The target is a putative transcriptional regulator, and the site on it is a patch of helices and connecting loops where hydrophobic and charged side chains mix. The binder is a 125-residue nanobody. All structures and changes in binding described here come from prediction, not from measurement.

Target sequence: MQADKWFSNLKRIRKDAHLTQEELAKCVGVRRETISQLEAGKGNPSLLTVLKIAEFLETPVDELFKLAD

Starting nanobody: QVQLQESGGGLVQAGGSLRLSCTTSGFIASNSWTSWFRQAPGEEREFVGEILAGFGITRYADSVKGRFTISRDNAKNTFYLQMNSLKTEDTAVYYCARSRSIRGTGGIGSSYGPWGQGTQVTVSS

Predicted structure:
Amino acid sequence: MQADKWFSNLKRIRKDAHLTQEELAKCVGVRRETISQLEAGKGNPSLLTVLKIAEFLETPVDELFKLAD
Amino acid sequence: QVQLQESGGGLVQAGGSLRLSCTTSGFIASNSWTSWFRQAPGEEREFVGEILAGFGITRYADSVKGRFTISRDNAKNTFYLQMNSLKTEDTAVYYCARSRSIRGTGGIGSSYGPWGQGTQVTVSS
């Protein structure tokens, strides 16, 4: 439901940091599948996960993920 | 402000080994790359390799893969460049640097600095 209302810039930003999905997952303490789902605009991540990714990549949450509306 | 100081350079015969040190002052964020570069006289500064401070992820230039290894001693705020099987082509001044951003790392075009005086490595045949 909520995944249909947002899309992701995470893949591009992760690649700018020259990290694989597995490496980013390791650095922020999640499974690689969590990163993969978020890059596809899917999943329902916890707020903590979103904040850890944003802090690690030095990127505002609203640059990483955008509401569709 | 983080300060970086290189040490451990010297004269070594081809085929030999050296270990360079990069000692940091102040805090190094876990998401910060520390990189080694080198510069021979009349040449541009060349990327050698880098390590992501908190996680031990390493990358190397093709010219040094399999011969050079980067490691970190967190207790001493020190990064190392272990150089094995040295060649005369490895003769250069070696520098360590921190990247200014996690985004855009990985070599030429990345924002690095400030630069120190470096440490001279001379490989004799």

Residues are numbered sequentially along each chain. On the target, helices supply Glu23, Lys26, Cys27, Phe56 and Leu57, while loops supply His18 and Glu58. The nanobody reaches this surface with its binding loops, CDR1, CDR2 and CDR3. Each variant adds one nanobody mutation to the current lead, the best design so far, and is compared with it.

G106P changes a CDR3 glycine that only grazes the target's His18. The variant is predicted to bind better and becomes the current lead. Proline rests against His18, although the backbone of the nanobody's Thr105 loses its hydrogen bond to that residue. Because proline restricts backbone motion, it may hold the loop in a useful shape.

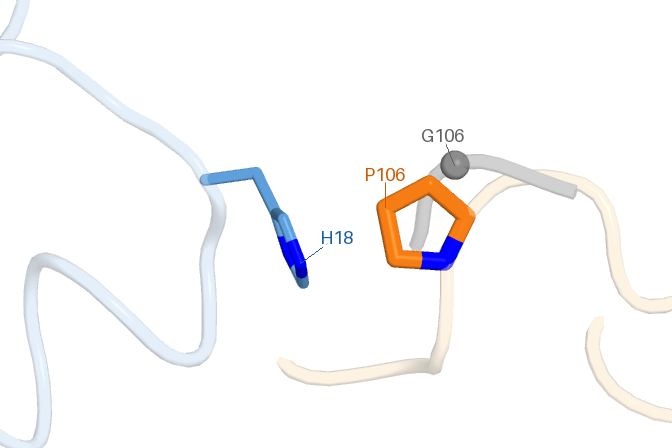
G106P beside target His18, with the old side chain in gray, the new one in orange and target residues in blue. Throughout, dashed lines are the polar contacts of just the one model drawn; the description keeps to bonds found in a majority of the models.

In CDR2, I57K replaces an isoleucine that lies against the target's Glu23. This variant is predicted to bind far worse. Lysine might seem a natural partner for glutamate, but no reliable model of the complex emerges. Isoleucine's compact, nonpolar shape may matter more than an opposite charge.

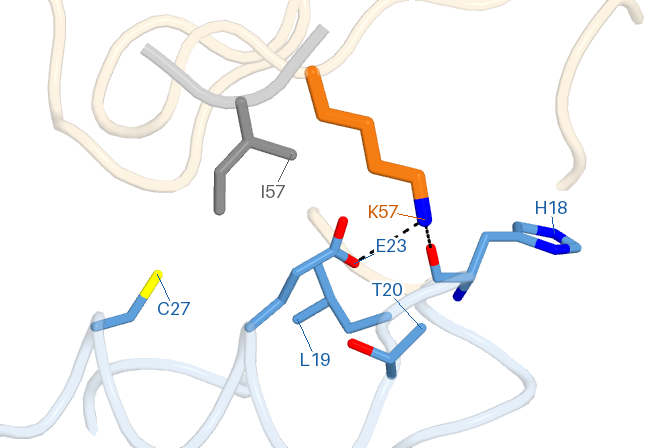
I57K with target His18, Leu19, Thr20, Glu23 and Cys27.

L52F enlarges a CDR2 leucine that lightly brushes the target's Cys27 and Phe56. Predicted binding is much worse. The nanobody cannot be placed with confidence, so the cause is uncertain, though a rigid ring could crowd a space that leucine fits.

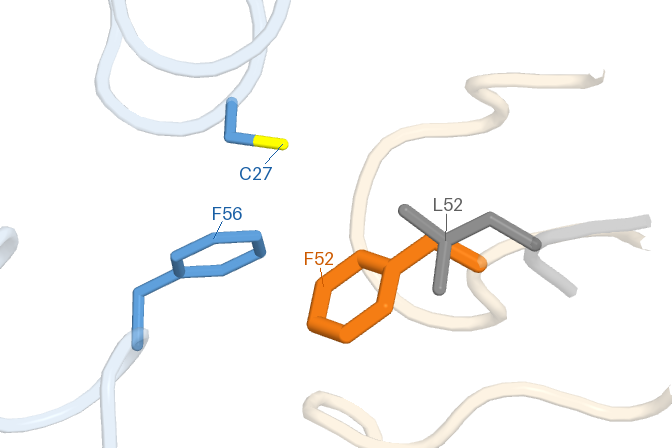
L52F near target Cys27 and Phe56.

N31K alters a CDR1 asparagine that sits against the target's Phe56 and hydrogen-bonds to its backbone and to Glu58. With lysine, the nanobody is predicted to bind far worse. Its bound position is too uncertain to read, but a long, charged side chain probably cannot reproduce the short amide's bonding geometry.

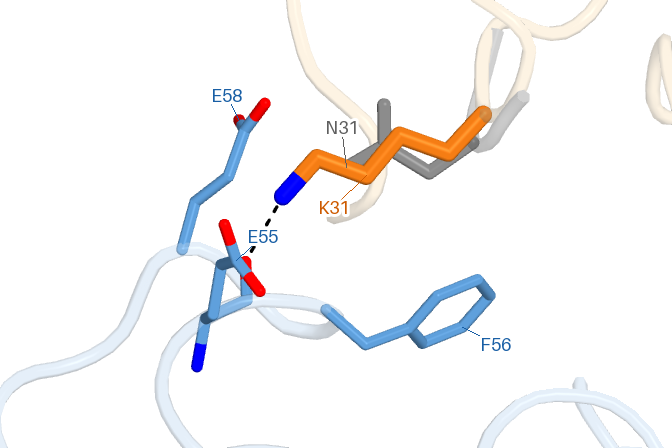
N31K with target Glu55, Phe56 and Glu58.

G109V adds a side chain at a CDR3 position with no lasting target contact. It is predicted to bind better, and joins G106P in the current lead. Valine makes no steady contact either, and the nanobody's Arg59 loses its salt bridge to target Glu23. The contacts do not explain the gain; a less flexible loop is one possibility.

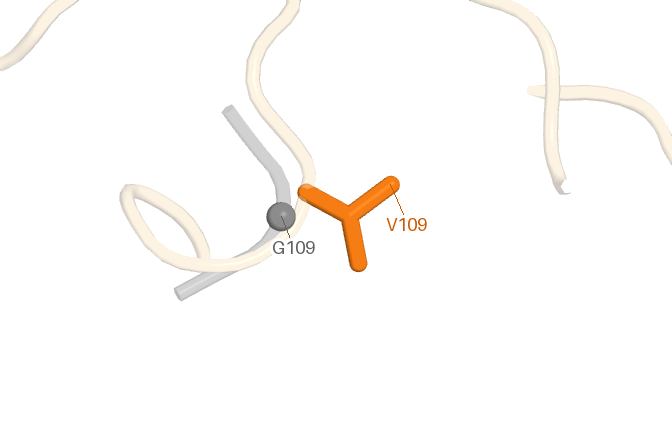
G109V, with no target residue near enough to draw.

N31G removes the side chain that hydrogen-bonds to the target's Phe56 backbone and Glu58. The prediction is for much worse binding. Glycine keeps only a faint touch on Phe56, and the missing bonds and packing are the likely cost.

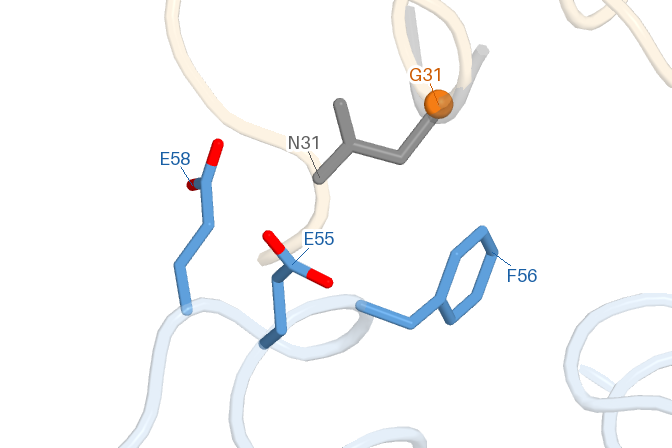
N31G beside target Glu55, Phe56 and Glu58.

N31L swaps the same asparagine, the partner of target Phe56 and Glu58, for a nonpolar residue of similar size. It is predicted to bind far worse, and yields no trustworthy bound structure. Taken with lysine and glycine, leucine suggests that the position needs the amide's hydrogen bonding as well as its size.

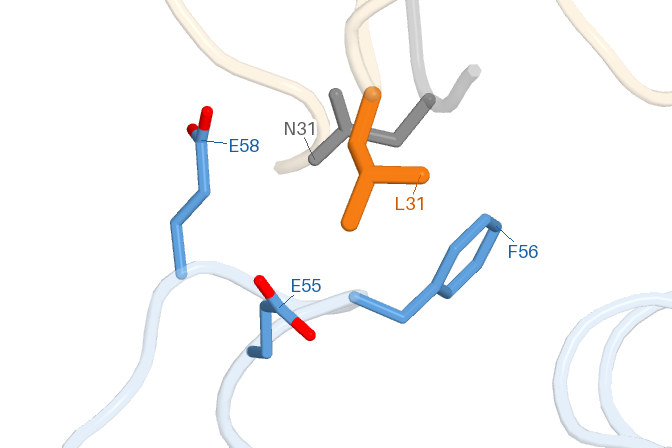
N31L near target Glu55, Phe56 and Glu58.

R59Y replaces a CDR2 arginine that leans on the target's His18 and hydrogen-bonds to its backbone. Binding is predicted to be far worse. Tyrosine preserves those contacts and even adds a hydrogen bond to target Glu23. However, the nanobody's Phe55 loses its backbone bond to target Lys26, and its Ile102 comes off target Phe56, so the ring may unsettle the wider interface.

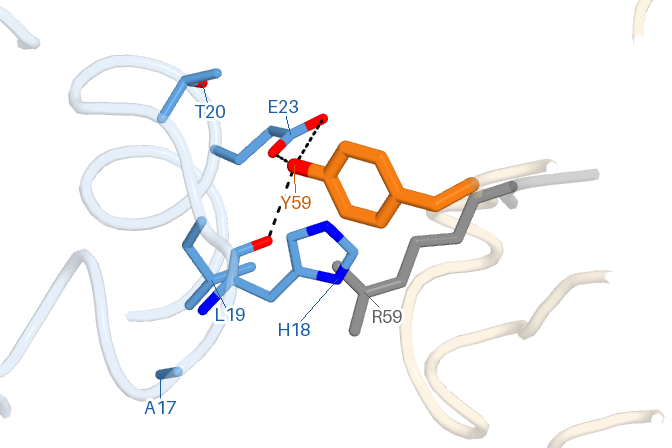
R59Y with target Ala17, His18, Leu19, Thr20 and Glu23.

F55N changes a CDR2 phenylalanine that covers the target's Cys27 and Phe56 while its backbone hydrogen-bonds to Lys26. The variant is predicted to bind much worse. Asparagine only skims Lys26 and Cys27, presumably because it is too small and polar to stand in for the ring.

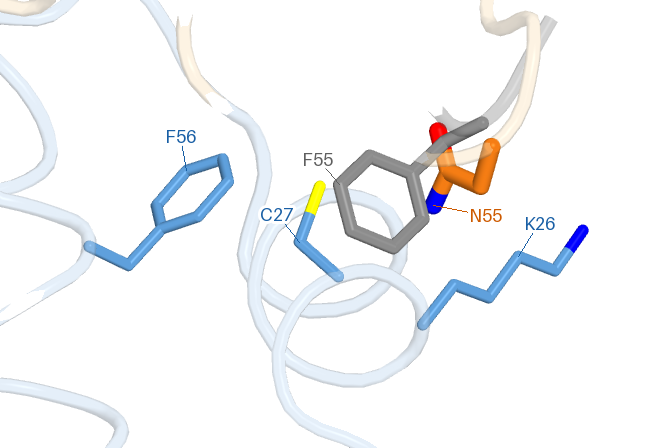
F55N beside target Lys26, Cys27 and Phe56.

Next door, G54D puts an acid in place of a glycine that has no persistent target contact. Predicted binding is better, and the current lead now carries G54D, G106P and G109V. Aspartate gains no steady partner on the target, so any benefit is probably indirect, through loop shape or longer-range electrostatics.

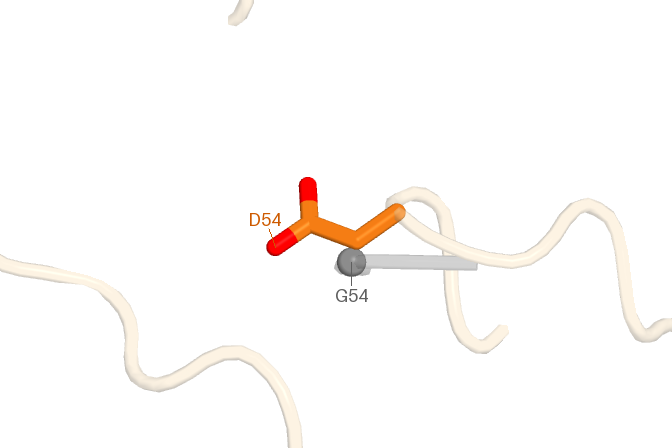
G54D, with no target residue close enough to show.

I102T makes a CDR3 position polar where isoleucine nestles against the target's Phe56, Leu57 and Glu58. It is predicted to bind far worse. Threonine stays against Leu57 and hydrogen-bonds to Glu58 and the Phe56 backbone, while nanobody Arg103 gains a salt bridge to target Asp16. But nanobody Asn31 loses its bond to Glu58. The new polar contacts apparently cannot make up for that loss and for isoleucine's hydrophobic fit.

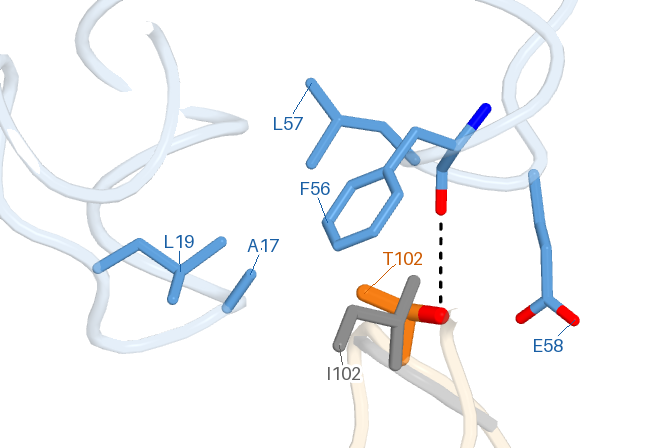
I102T among target Ala17, Leu19, Phe56, Leu57 and Glu58.

A29S adds a hydroxyl to a CDR1 alanine that makes no regular contact with the target. The variant is predicted to bind about as well as the current lead, which stays unchanged. Serine also finds no stable partner, consistent with a position outside the working interface.

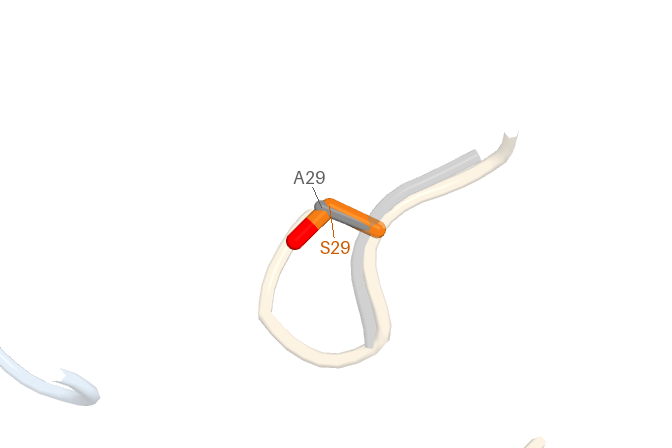
A29S, with no target residue within drawing range.

D54R reverses the charge of the nanobody's new aspartate, which has no steady target contact. This one is predicted to bind worse. Arginine has no steady contact either, and neighboring Phe55 loses its packing against target Phe56. Position 54 may act by influencing how that ring is presented.

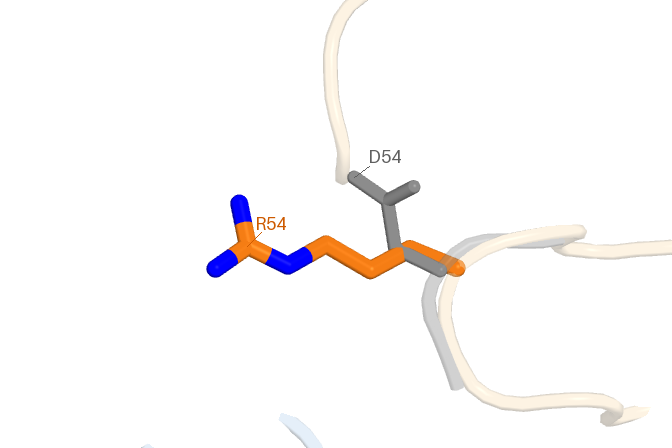
D54R, with no target residue near enough to appear.

S101N replaces a CDR3 serine that hydrogen-bonds to the target's Glu58. Predicted binding is essentially unchanged, and serine stays. Asparagine hardly reaches Glu58, while nanobody Arg103 picks up a salt bridge to target Asp16. The changes may cancel, or the serine's bond may contribute little.

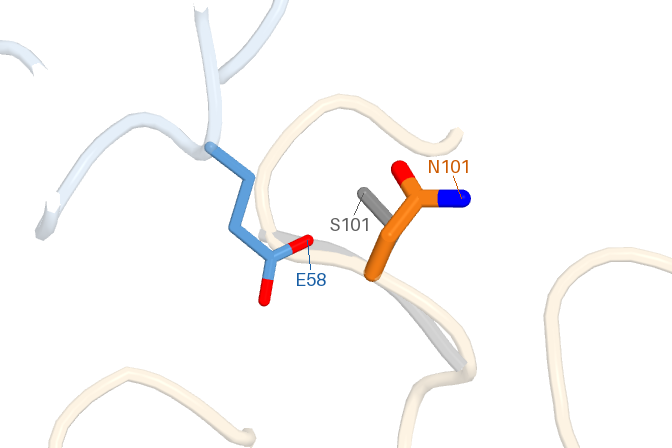
S101N beside target Glu58.

P106R exchanges the proline resting on the target's His18 for a long, flexible side chain. The nanobody is predicted to bind worse. Arginine still lies against His18, and the nanobody's Arg59 and Arg103 gain salt bridges to target Glu23 and Asp16, respectively. Since the contacts do not account for the decline, proline's backbone restraint may be what is missing.

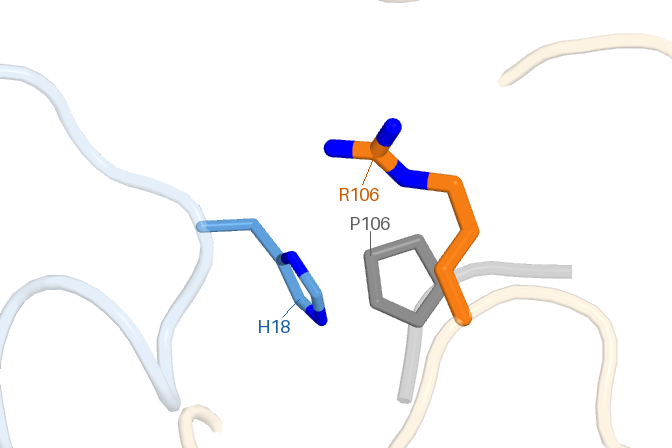
P106R next to target His18.

I102F puts an aromatic ring where isoleucine meets the target's Phe56, Leu57 and Glu58. Much worse binding is predicted. The ring keeps Phe56 and Leu57 and reaches target Ala17 and Leu19, but leaves Glu58. Nanobody Ser101 loses its bond to Glu58, and Arg103 lifts off target Ile13 and Leu57. The extra bulk seems to displace its neighbors.

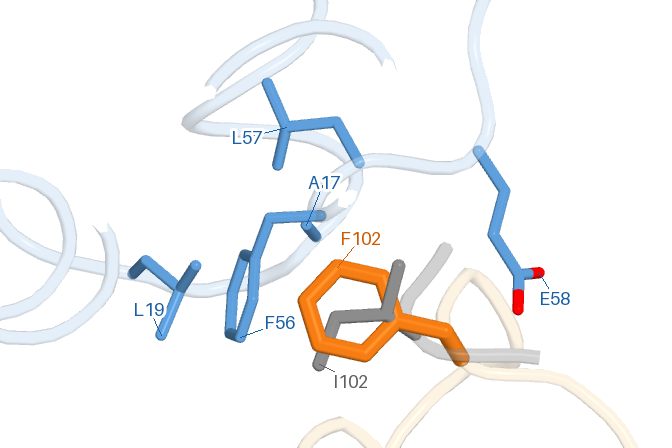
I102F among target Ala17, Leu19, Phe56, Leu57 and Glu58.

P106T substitutes a small, branched residue for the proline against target His18. The variant is predicted to bind worse. Threonine makes only glancing contact with His18 and, like glycine and arginine, lacks the ring that plausibly steadies this loop.

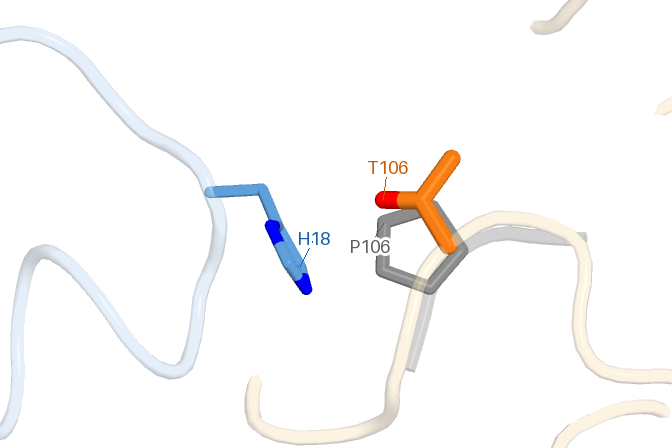
P106T beside target His18.

F55D introduces a negative charge where phenylalanine lies over the target's Cys27 and Phe56 and bonds through its backbone to Lys26. It is predicted to bind far worse. Aspartate retains the backbone bond and sits against Lys26 and Cys27, but loses Phe56. Asparagine loses it too, pointing to the aromatic contact as the important one.

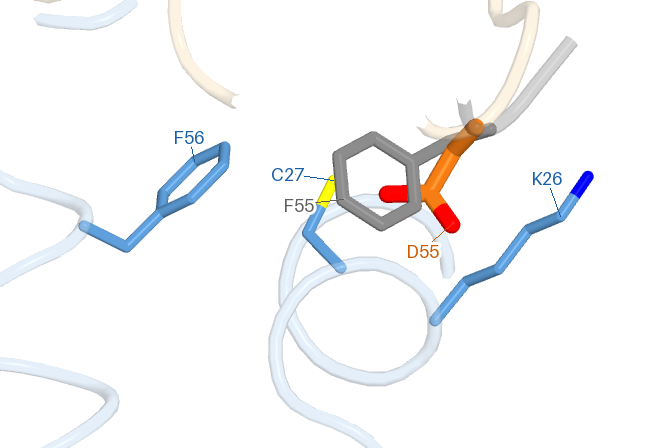
F55D with target Lys26, Cys27 and Phe56.

R59W replaces the arginine that hydrogen-bonds to the backbone of target His18. With tryptophan, predicted binding is far worse. The ring rests on His18 without that bond, even as nanobody Trp33 gains contact with target Leu19 and nanobody Arg103 pairs with target Asp16. Tyrosine keeps the bond and also fares badly, so a bulky ring may simply fit less well than flexible arginine.

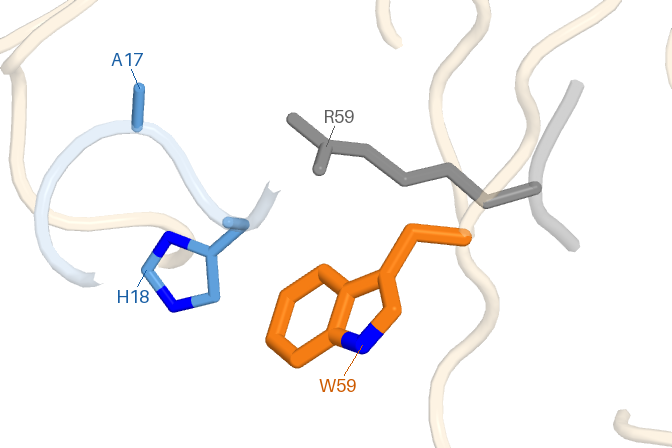
R59W near target Ala17 and His18.

The best design overall combines G54D, G106P and G109V. It is predicted to bind far better than the starting nanobody, with moderate confidence in the modeled interface.

Final nanobody: QVQLQESGGGLVQAGGSLRLSCTTSGFIASNSWTSWFRQAPGEEREFVGEILADFGITRYADSVKGRFTISRDNAKNTFYLQMNSLKTEDTAVYYCARSRSIRGTPGIVSSYGPWGQGTQVTVSS

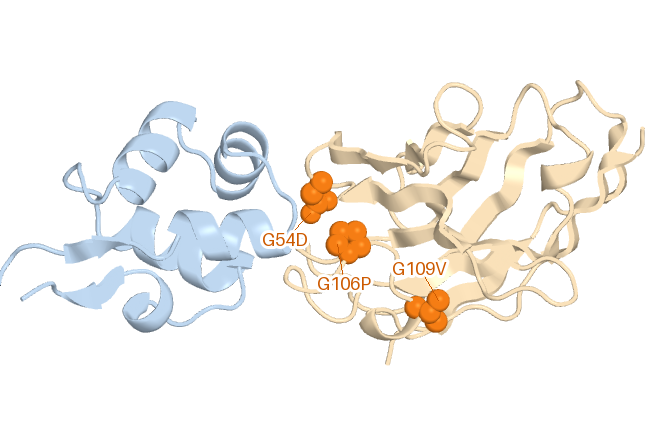
The whole final complex, with the target in pale blue, the nanobody in pale orange and side chains that differ from the start as orange spheres.

For this target, the predictions favor a close fit around its Phe56. On the nanobody, that means an aromatic Phe55 over target Cys27 and Phe56, a medium-sized hydrophobic Ile102 along target Phe56 to Glu58, and the amide of Asn31 bonding to the Phe56 backbone and Glu58. They also favor aliphatic Leu52 and Ile57 in CDR2, with Arg59 reaching the backbone of target His18. The nanobody's Arg103 bonds to target Thr59 and Glu63, though no variant tests its importance.

Around that core, the preferred nanobody residues are Pro106 against target His18, plus Asp54 and Val109, which may shape their loops without steady target contact. The predictions argue against aromatic rings at nanobody positions 52, 59 and 102, small polar residues at 55 and 102, positive charge at 54 and 57, and giving up Asn31 or Pro106. An extra hydrogen bond or salt bridge is not expected to help if it comes at the cost of that fit.